# An antibody Fv against bacterial ThiamineS protein

A phenylalanine lies exposed on a strand of the bacterial ThiamineS protein, and aromatic rings from the starting antibody's heavy chain gather around it. Nearby, a short helix offers an arginine and a glutamate to the light chain.

Target: MKIEVKLFANFREFLPPESNGYSVFLDVETGTTIGRVLEILKIPESIPMLTLVNGIHRKFQDTMQAGDVLSLFPPVAGG

Starting Fv: VH: QVQLQETGGGLVQPGGSMKISCVTSGFTLSDYFMSWVRQSPGKGLEWVAEIFSKEFLLTTYYAPSVKGRFTVSRDDSQNMVYLQMNNLRAEDTGIYYCAQNLDDGGALEYWGQGTTVTVSS VL: DIVLTQTPLTLPVSPGQRATISCRASQSRKRYSGLLINWYQQKPGQPPKLLVHAGKNLASGVPARFSGSGSGTDFTLTIHPVEPEDFATYYCQQDTYLPYTFGGGTKLEIK

Predicted complex (target, then binder):
Amino acid sequence: MKIEVKLFANFREFLPPESNGYSVFLDVETGTTIGRVLEILKIPESIPMLTLVNGIHRKFQDTMQAGDVLSLFPPVAGG
Amino acid sequence: QVQLQETGGGLVQPGGSMKISCVTSGFTLSDYFMSWVRQSPGKGLEWVAEIFSKEFLLTTYYAPSVKGRFTVSRDDSQNMVYLQMNNLRAEDTGIYYCAQNLDDGGALEYWGQGTTVTVSS
Amino acid sequence: DIVLTQTPLTLPVSPGQRATISCRASQSRKRYSGLLINWYQQKPGQPPKLLVHAGKNLASGVPARFSGSGSGTDFTLTIHPVEPEDFATYYCQQDTYLPYTFGGGTKLEIK
Repeated sequence: MKIEVKLFANFREFLPPESNGYSVFLDVETGTTIGRVLEILKIPESIPMLTLVNGIHRKFQDTMQAGDVLSLFPPVAGG
Repeated sequence: QVQLQETGGGLVQPGGSMKISCVTSGFTLSDYFMSWVRQSPGKGLEWVAEIFSKEFLLTTYYAPSVKGRFTVSRDDSQNMVYLQMNNLRAEDTGIYYCAQNLDDGGALEYWGQGTTVTVSS
Repeated sequence: DIVLTQTPLTLPVSPGQRATISCRASQSRKRYSGLLINWYQQKPGQPPKLLVHAGKNLASGVPARFSGSGSGTDFTLTIHPVEPEDFATYYCQQDTYLPYTFGGGTKLEIK
């Protein structure tokens, strides 16, 4: 199944080279969790983040659905 | 067709407050991230603040030099973006631009003409 | 904070020639991709105008004589051939790490 991952602010360093500089599309198996997507993108779970799927807060254990948009961004300016 | 117009600049004393506005037209404001950037002869271009769309929780980020003193906000129903500036310092003097972010990144595709803020004792 | 240092400060060039403007970052991350660099043109009395975003993508309406390139800590904007309307100040910007930062500018002048 195909999903889109949008990375914002400090998370943009995790965009793969084939990306358009803003998001990446991943082909993942049915039942793939948000935590598995982070692992695929090599994003440490220890980094403070907000995780939205289609604009709704989700947990790392929640599963993705085909056509979902996962968005990652810092919860408040960490600076 | 995209238009951004900053208003509300002027002279203010150090320690004072000022609110500047950005009137937008020619696009659906609620779909876009918006930013404030300032420019001065001494410091050049300086990113000040960014506000996400409602879809991304109206999340805001600030430059360290203004964090805790400035507040960015938006009123999408009125096509307005605001910057509340408190405890102003001489180094806050400059031309303040409102800008529309490109593709939810930090690149700024459309800019207003700017409004001048002068902090002088 | 990522400091962007532009060189040269002033670049004299004749119309029809190549101009190369450098932007050097104070640091680079090694994870997957480097910094994403945007480029702006500014003429006196005007706001900046976006030329290049996300490293190498031309903004809408920007002619093909502009190109962005680079990796790691070293990035360039190339203008070839330089046209009379290109005499302006050019700024690089990184938008990969908060706070976003700009270079100090390079003034392209007629030789």

All structures and effects on binding described here are computed, not measured. Antibody residues carry the prefix H: (heavy) or L: (light) and are numbered sequentially along each chain; residues without a prefix belong to the target. Each design is built on the best design so far and compared with it.

## The helix rim and the strand face

Design 1 puts tyrosine in place of H:Phe33, which packs on Phe8; lysine in place of L:Ser33, which grazes the helix; and valine in place of L:His53, which packs on and hydrogen-bonds to Tyr22. Predicted binding is reduced. The tyrosine still meets Phe8 and the lysine brushes Pro17, but the valine scarcely reaches Tyr22, and L:Ala54 loses it too. That looser hold may explain the decline.

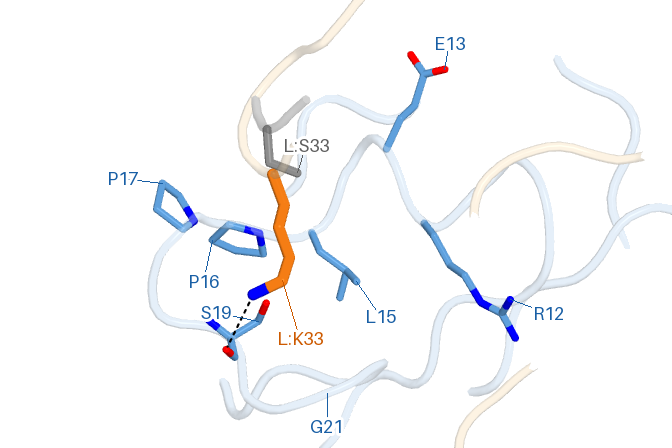
Lysine (orange) in place of L:Ser33 (gray), with target residues including Arg12, Glu13 and Pro17 in blue. Only one of the repeated predictions is pictured each time, with dashes for its possible hydrogen bonds; the description keeps to bonds found in a majority of the models.

Design 2 has leucine in place of L:Tyr32, which rests on Leu15 and Pro16, and glycine in place of L:Ser33. The pair is expected to hurt. Glycine forms backbone hydrogen bonds with Glu13 and Leu15, while leucine makes only glancing contacts. The contacts leave the cause unclear.

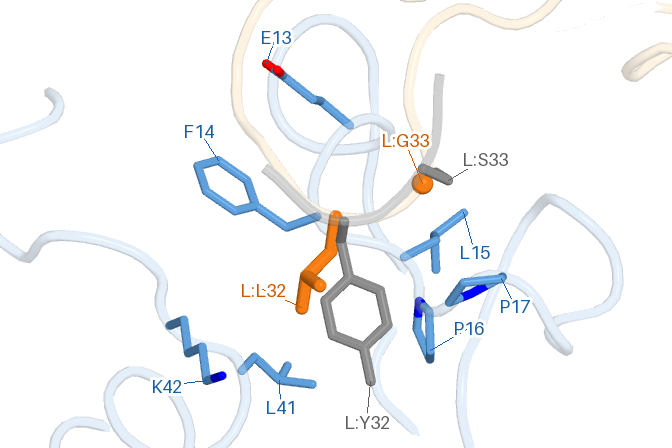
Leucine in place of L:Tyr32 and glycine in place of L:Ser33, near Glu13, Leu15 and Pro16.

Design 3 combines serine in place of H:Phe56, tyrosine in place of H:Leu57 and phenylalanine in place of L:Tyr32. H:Phe56 covers Phe8, Ser71 and Phe73, H:Leu57 touches Leu52 and His57, and L:Tyr32 lies on Leu15 and Pro16. Predicted affinity falls sharply, and the complex cannot be modelled reliably. Losing a ring from the hydrophobic strand face is a plausible cause.

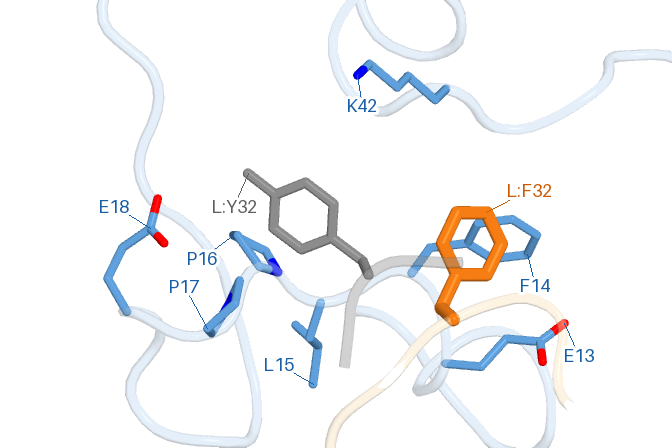
Phenylalanine in place of L:Tyr32, beside Leu15 and Pro16.

Design 4 uses glutamine in place of H:Phe52, proline in place of H:Phe56 and glycine in place of L:Leu36. Both old rings pack on Phe8 and Phe73, and the leucine on Arg12 and Gly21. Predicted binding is greatly reduced, with no dependable placement of the antibody. Stripping nonpolar surface from both chains probably leaves too little to bury against the target.

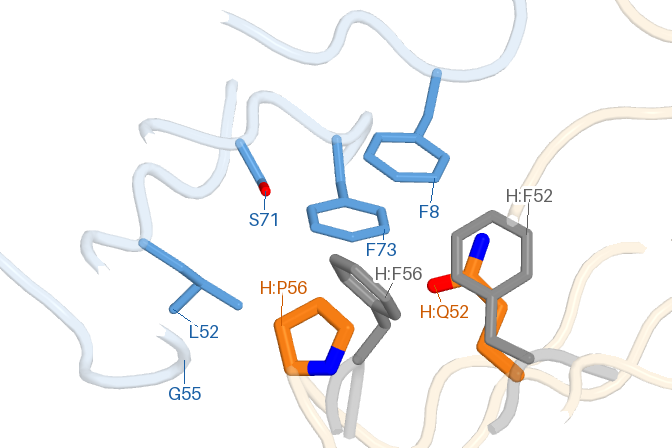
Glutamine in place of H:Phe52 and proline in place of H:Phe56, near Phe8 and Phe73.

## Around Arg12

Design 5 places glycine in place of L:Lys30, which has no stable contact; lysine in place of L:Tyr32, on Leu15 and Pro16; and phenylalanine in place of L:Leu36, on Arg12 and Gly21. Predicted affinity rises, and all three mutations are carried forward. The new ring keeps leucine's partners and also reaches Leu15, while the glycine only skims Glu13 and the lysine finds no lasting partner. Fuller packing at L:36 is the likeliest gain, and tyrosine at L:32 appears dispensable in this setting.

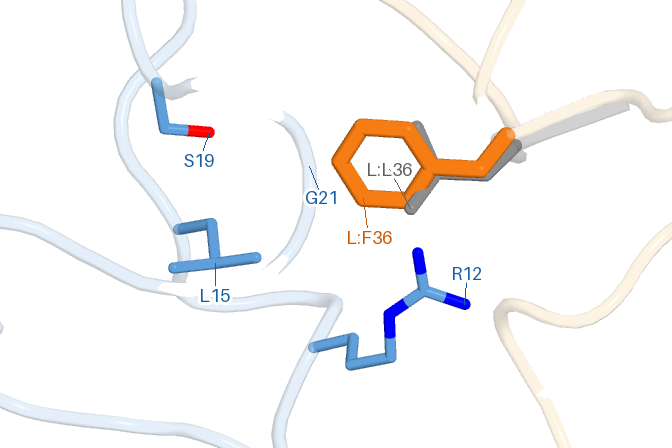
Phenylalanine in place of L:Leu36, among Arg12, Leu15 and Gly21.

Design 6 brings asparagine in place of H:Asp104, phenylalanine in place of H:Gly106 and asparagine in place of L:Asp95. H:Asp104 now pairs with Lys6 and packs on Phe8, the glycine grazes Arg12, and L:Asp95 holds Arg12 by a salt bridge and a backbone hydrogen bond. These mutations are expected to hurt. The added ring packs on Arg12, Gly21 and Tyr22, but both salt bridges disappear. Asparagine has aspartate's shape without its charge, so the lost charge pairing may outweigh the new packing.

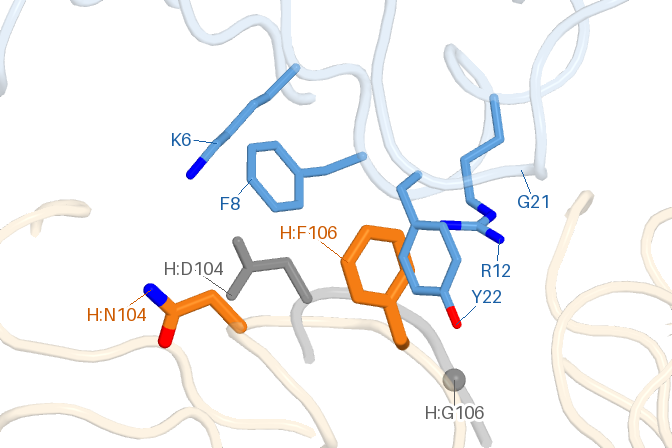
Asparagine in place of H:Asp104 and phenylalanine in place of H:Gly106, near Lys6, Phe8, Arg12 and Tyr22.

Design 7 tests arginine in place of L:Gly34, which makes no consistent contact. Predicted binding is improved, and the arginine stays. It hydrogen-bonds to the backbone of Leu15 and Pro16 and packs on Pro17, while L:Thr96 and L:Tyr97 gain contact with Asn10. This lone mutation earns the credit, probably because a long, positive side chain suits the exposed carbonyls just past a helix's end.

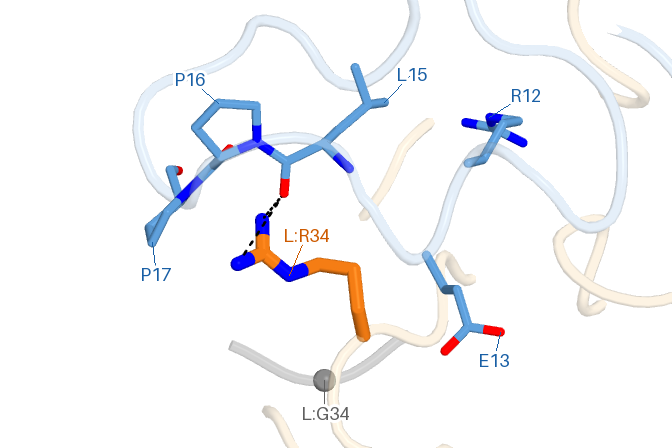
Arginine in place of L:Gly34, alongside Leu15, Pro16 and Pro17.

Design 8 has tyrosine in place of L:Asn57, which brushes Asn20, and tyrosine in place of L:Thr96, whose backbone bonds to that of Asn10. Predicted affinity falls steeply. The first ring packs on Asn20, and the second on Arg12 and Glu13 with the backbone bond intact, but L:Phe36 loses Arg12 and Leu15. Bulk at L:96 may crowd out a more useful neighbour.

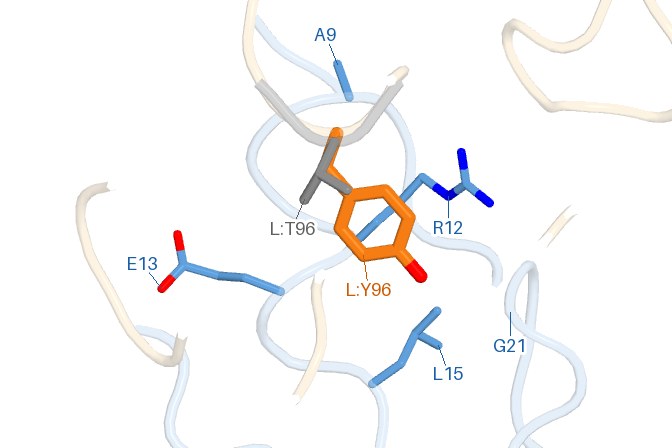
Tyrosine in place of L:Thr96, next to Arg12 and Glu13.

## The heavy-chain loops and the charged contacts

Design 9 introduces tyrosine in place of H:Phe56, on Phe8, Ser71 and Phe73, and proline in place of H:Asp103, now only lightly touching Tyr22. The combination is expected to help and becomes the best design so far. Tyrosine keeps the ring's contacts, adds Leu52 and hydrogen-bonds to Ser71. Proline has no steady partner, but H:Asp104 shifts its packing from Phe8 to Lys6 and Tyr22. A hydroxyl suits the polar edge of this greasy patch, though proline may also contribute by shaping its loop.

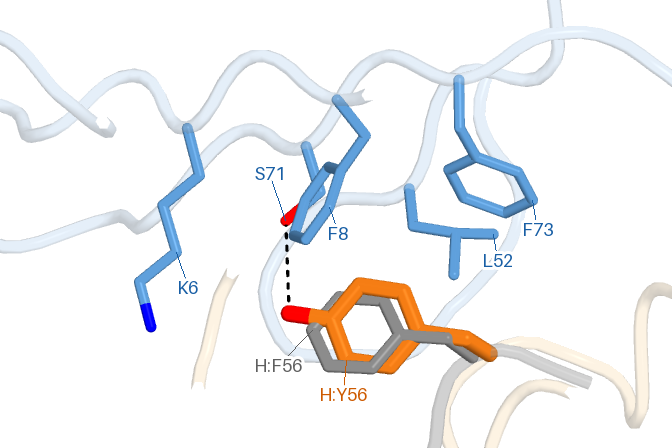
Tyrosine in place of H:Phe56, with Phe8, Leu52, Ser71 and Phe73.

Design 10 puts glutamine in place of H:Glu55, which skims Leu52 and Gly55; valine in place of H:Thr59, on Phe73; and alanine in place of L:Asp95, the partner of Arg12. Predicted binding is much reduced. The heavy-chain replacements keep their predecessors' contacts, and alanine retains the backbone bond but not the salt bridge. L:Phe36 also loses Arg12, and hydrogen bonds from L:Arg34 to Pro16 and L:Thr96 to Asn10 vanish. The missing charge may unsettle the whole helix contact.

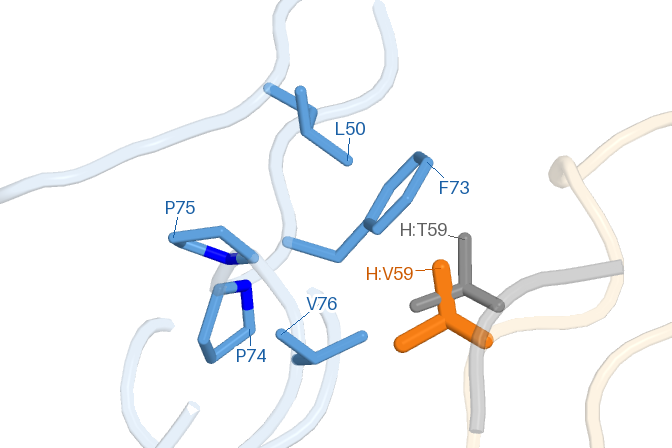
Valine in place of H:Thr59, near Phe73 and Pro74.

Design 11 combines glutamine in place of H:Asp104, lysine in place of L:Arg31 and valine in place of L:Phe36. The aspartate pairs with Lys6, the arginine now pairs with Glu13, and the ring spans Arg12, Leu15 and Gly21. Together they are expected to hurt badly. Glutamine keeps Tyr22 and gains a backbone hydrogen bond with Arg12, but both salt bridges go, and valine reaches only Gly21. Any of these losses could matter; notably, lysine keeps arginine's charge without keeping its contact.

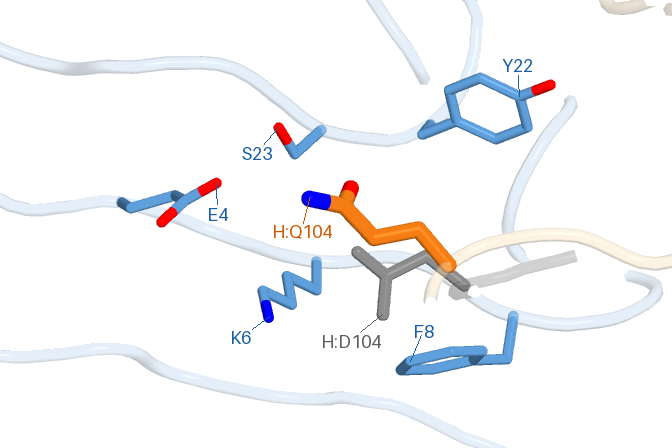
Glutamine in place of H:Asp104, near Lys6, Phe8 and Tyr22.

## Near Ala9, Tyr22 and Ser71

Design 12 tries phenylalanine in place of L:Tyr100, which just brushes Ala9. Predicted binding is essentially unchanged, so tyrosine stays. The new ring is equally peripheral, suggesting that the hydroxyl adds little. Some packing lapses elsewhere, including H:Phe52 on Phe8, without evident cost.

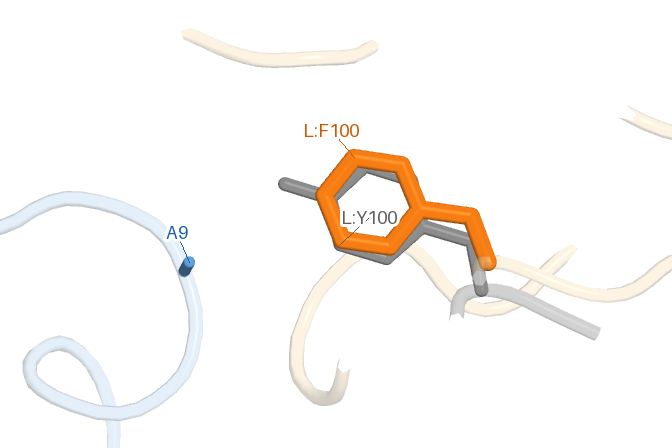
Phenylalanine in place of L:Tyr100, beside Ala9.

Design 13 has phenylalanine in place of H:Leu102, which grazes Tyr22. Predicted affinity holds about level, and leucine is retained. The ring does pack on Tyr22, but extra contact with an already engaged residue seems to add little.

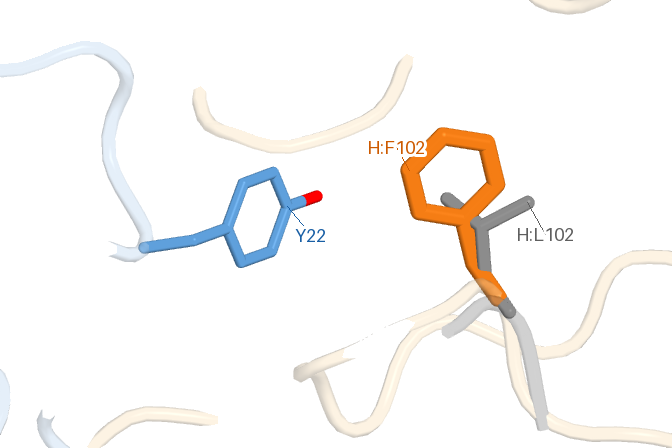
Phenylalanine in place of H:Leu102, beside Tyr22.

Design 14 uses leucine in place of H:Gly105, barely in reach of Tyr22; isoleucine in place of L:Phe36, on Arg12, Leu15 and Gly21; and isoleucine in place of L:Leu98, which packs on Ala9 and bonds through the backbone to Asn10. Predicted affinity falls a long way. L:Ile98 preserves those contacts and the new leucine packs on Tyr22, but L:Ile36 keeps only Arg12, and H:Tyr56 loses its bond to Ser71. Reduced coverage at L:36 is again a suspect, as is distortion of the heavy-chain loop that loses its glycine.

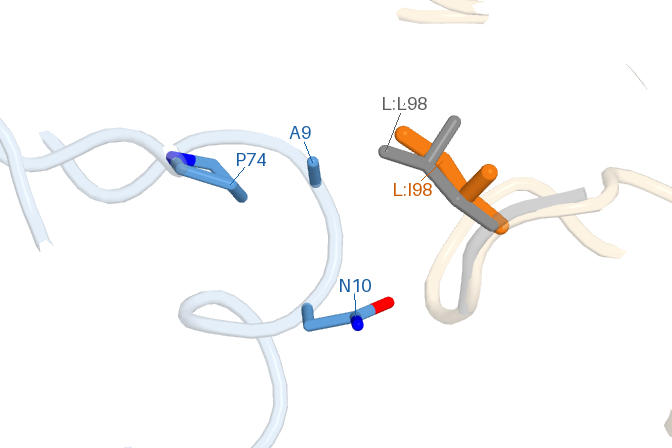
Isoleucine in place of L:Leu98, near Ala9, Asn10 and Pro74.

Design 15 puts glutamate in place of H:Tyr56, which covers the strand face and bonds to Ser71. Predicted binding is reduced. Glutamate keeps that hydrogen bond and touches Phe73, but gives up Phe8 and Leu52, and H:Phe52 also leaves Phe8. The bond apparently cannot compensate for putting a charge where a ring lay on hydrophobic surface.

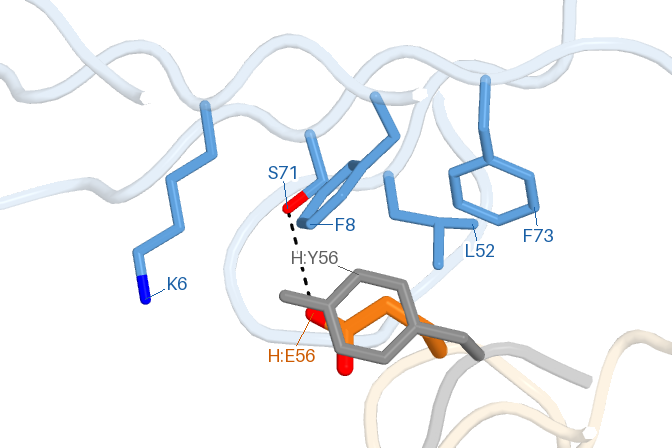
Glutamate in place of H:Tyr56, with Phe8, Leu52, Ser71 and Phe73.

## What the target wants

Design 9 is the best overall, with a confidently modelled interface and predicted binding far better than at the start. It carries H:Tyr56, H:Pro103, L:Gly30, L:Lys32, L:Arg34 and L:Phe36.

Final Fv: VH: QVQLQETGGGLVQPGGSMKISCVTSGFTLSDYFMSWVRQSPGKGLEWVAEIFSKEYLLTTYYAPSVKGRFTVSRDDSQNMVYLQMNNLRAEDTGIYYCAQNLPDGGALEYWGQGTTVTVSS VL: DIVLTQTPLTLPVSPGQRATISCRASQSRGRKSRLFINWYQQKPGQPPKLLVHAGKNLASGVPARFSGSGSGTDFTLTIHPVEPEDFATYYCQQDTYLPYTFGGGTKLEIK

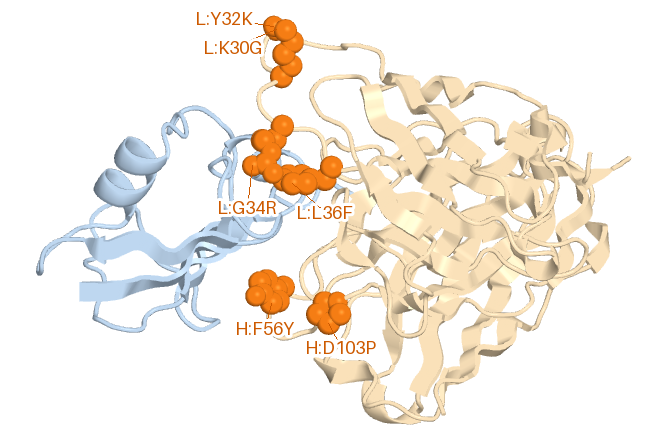
The final complex, with the target pale blue, the antibody pale orange and side chains that differ from the start as orange spheres.

On the strand face, the predictions favor aromatic rings at H:33, H:52 and H:56 around Phe8 and Phe73, with tyrosine at H:56 also reaching Ser71. At the helix, they favor phenylalanine at L:36 across Arg12 and Leu15, and arginine at L:34 toward the backbone beyond. The favored designs keep L:Asp95 paired with Arg12, H:Asp104 with Lys6 and L:Arg31 with Glu13, along with L:His53 on Tyr22 and the backbone bonds from L:96 and L:98 to Asn10.

The predictions argue against small or charged residues at H:56, valine or isoleucine at L:36, neutralizing the paired aspartates and adding bulk at L:96. Most of these preferences are inferred from combined mutations; those for arginine at L:34 and tyrosine over glutamate at H:56 rest on single changes.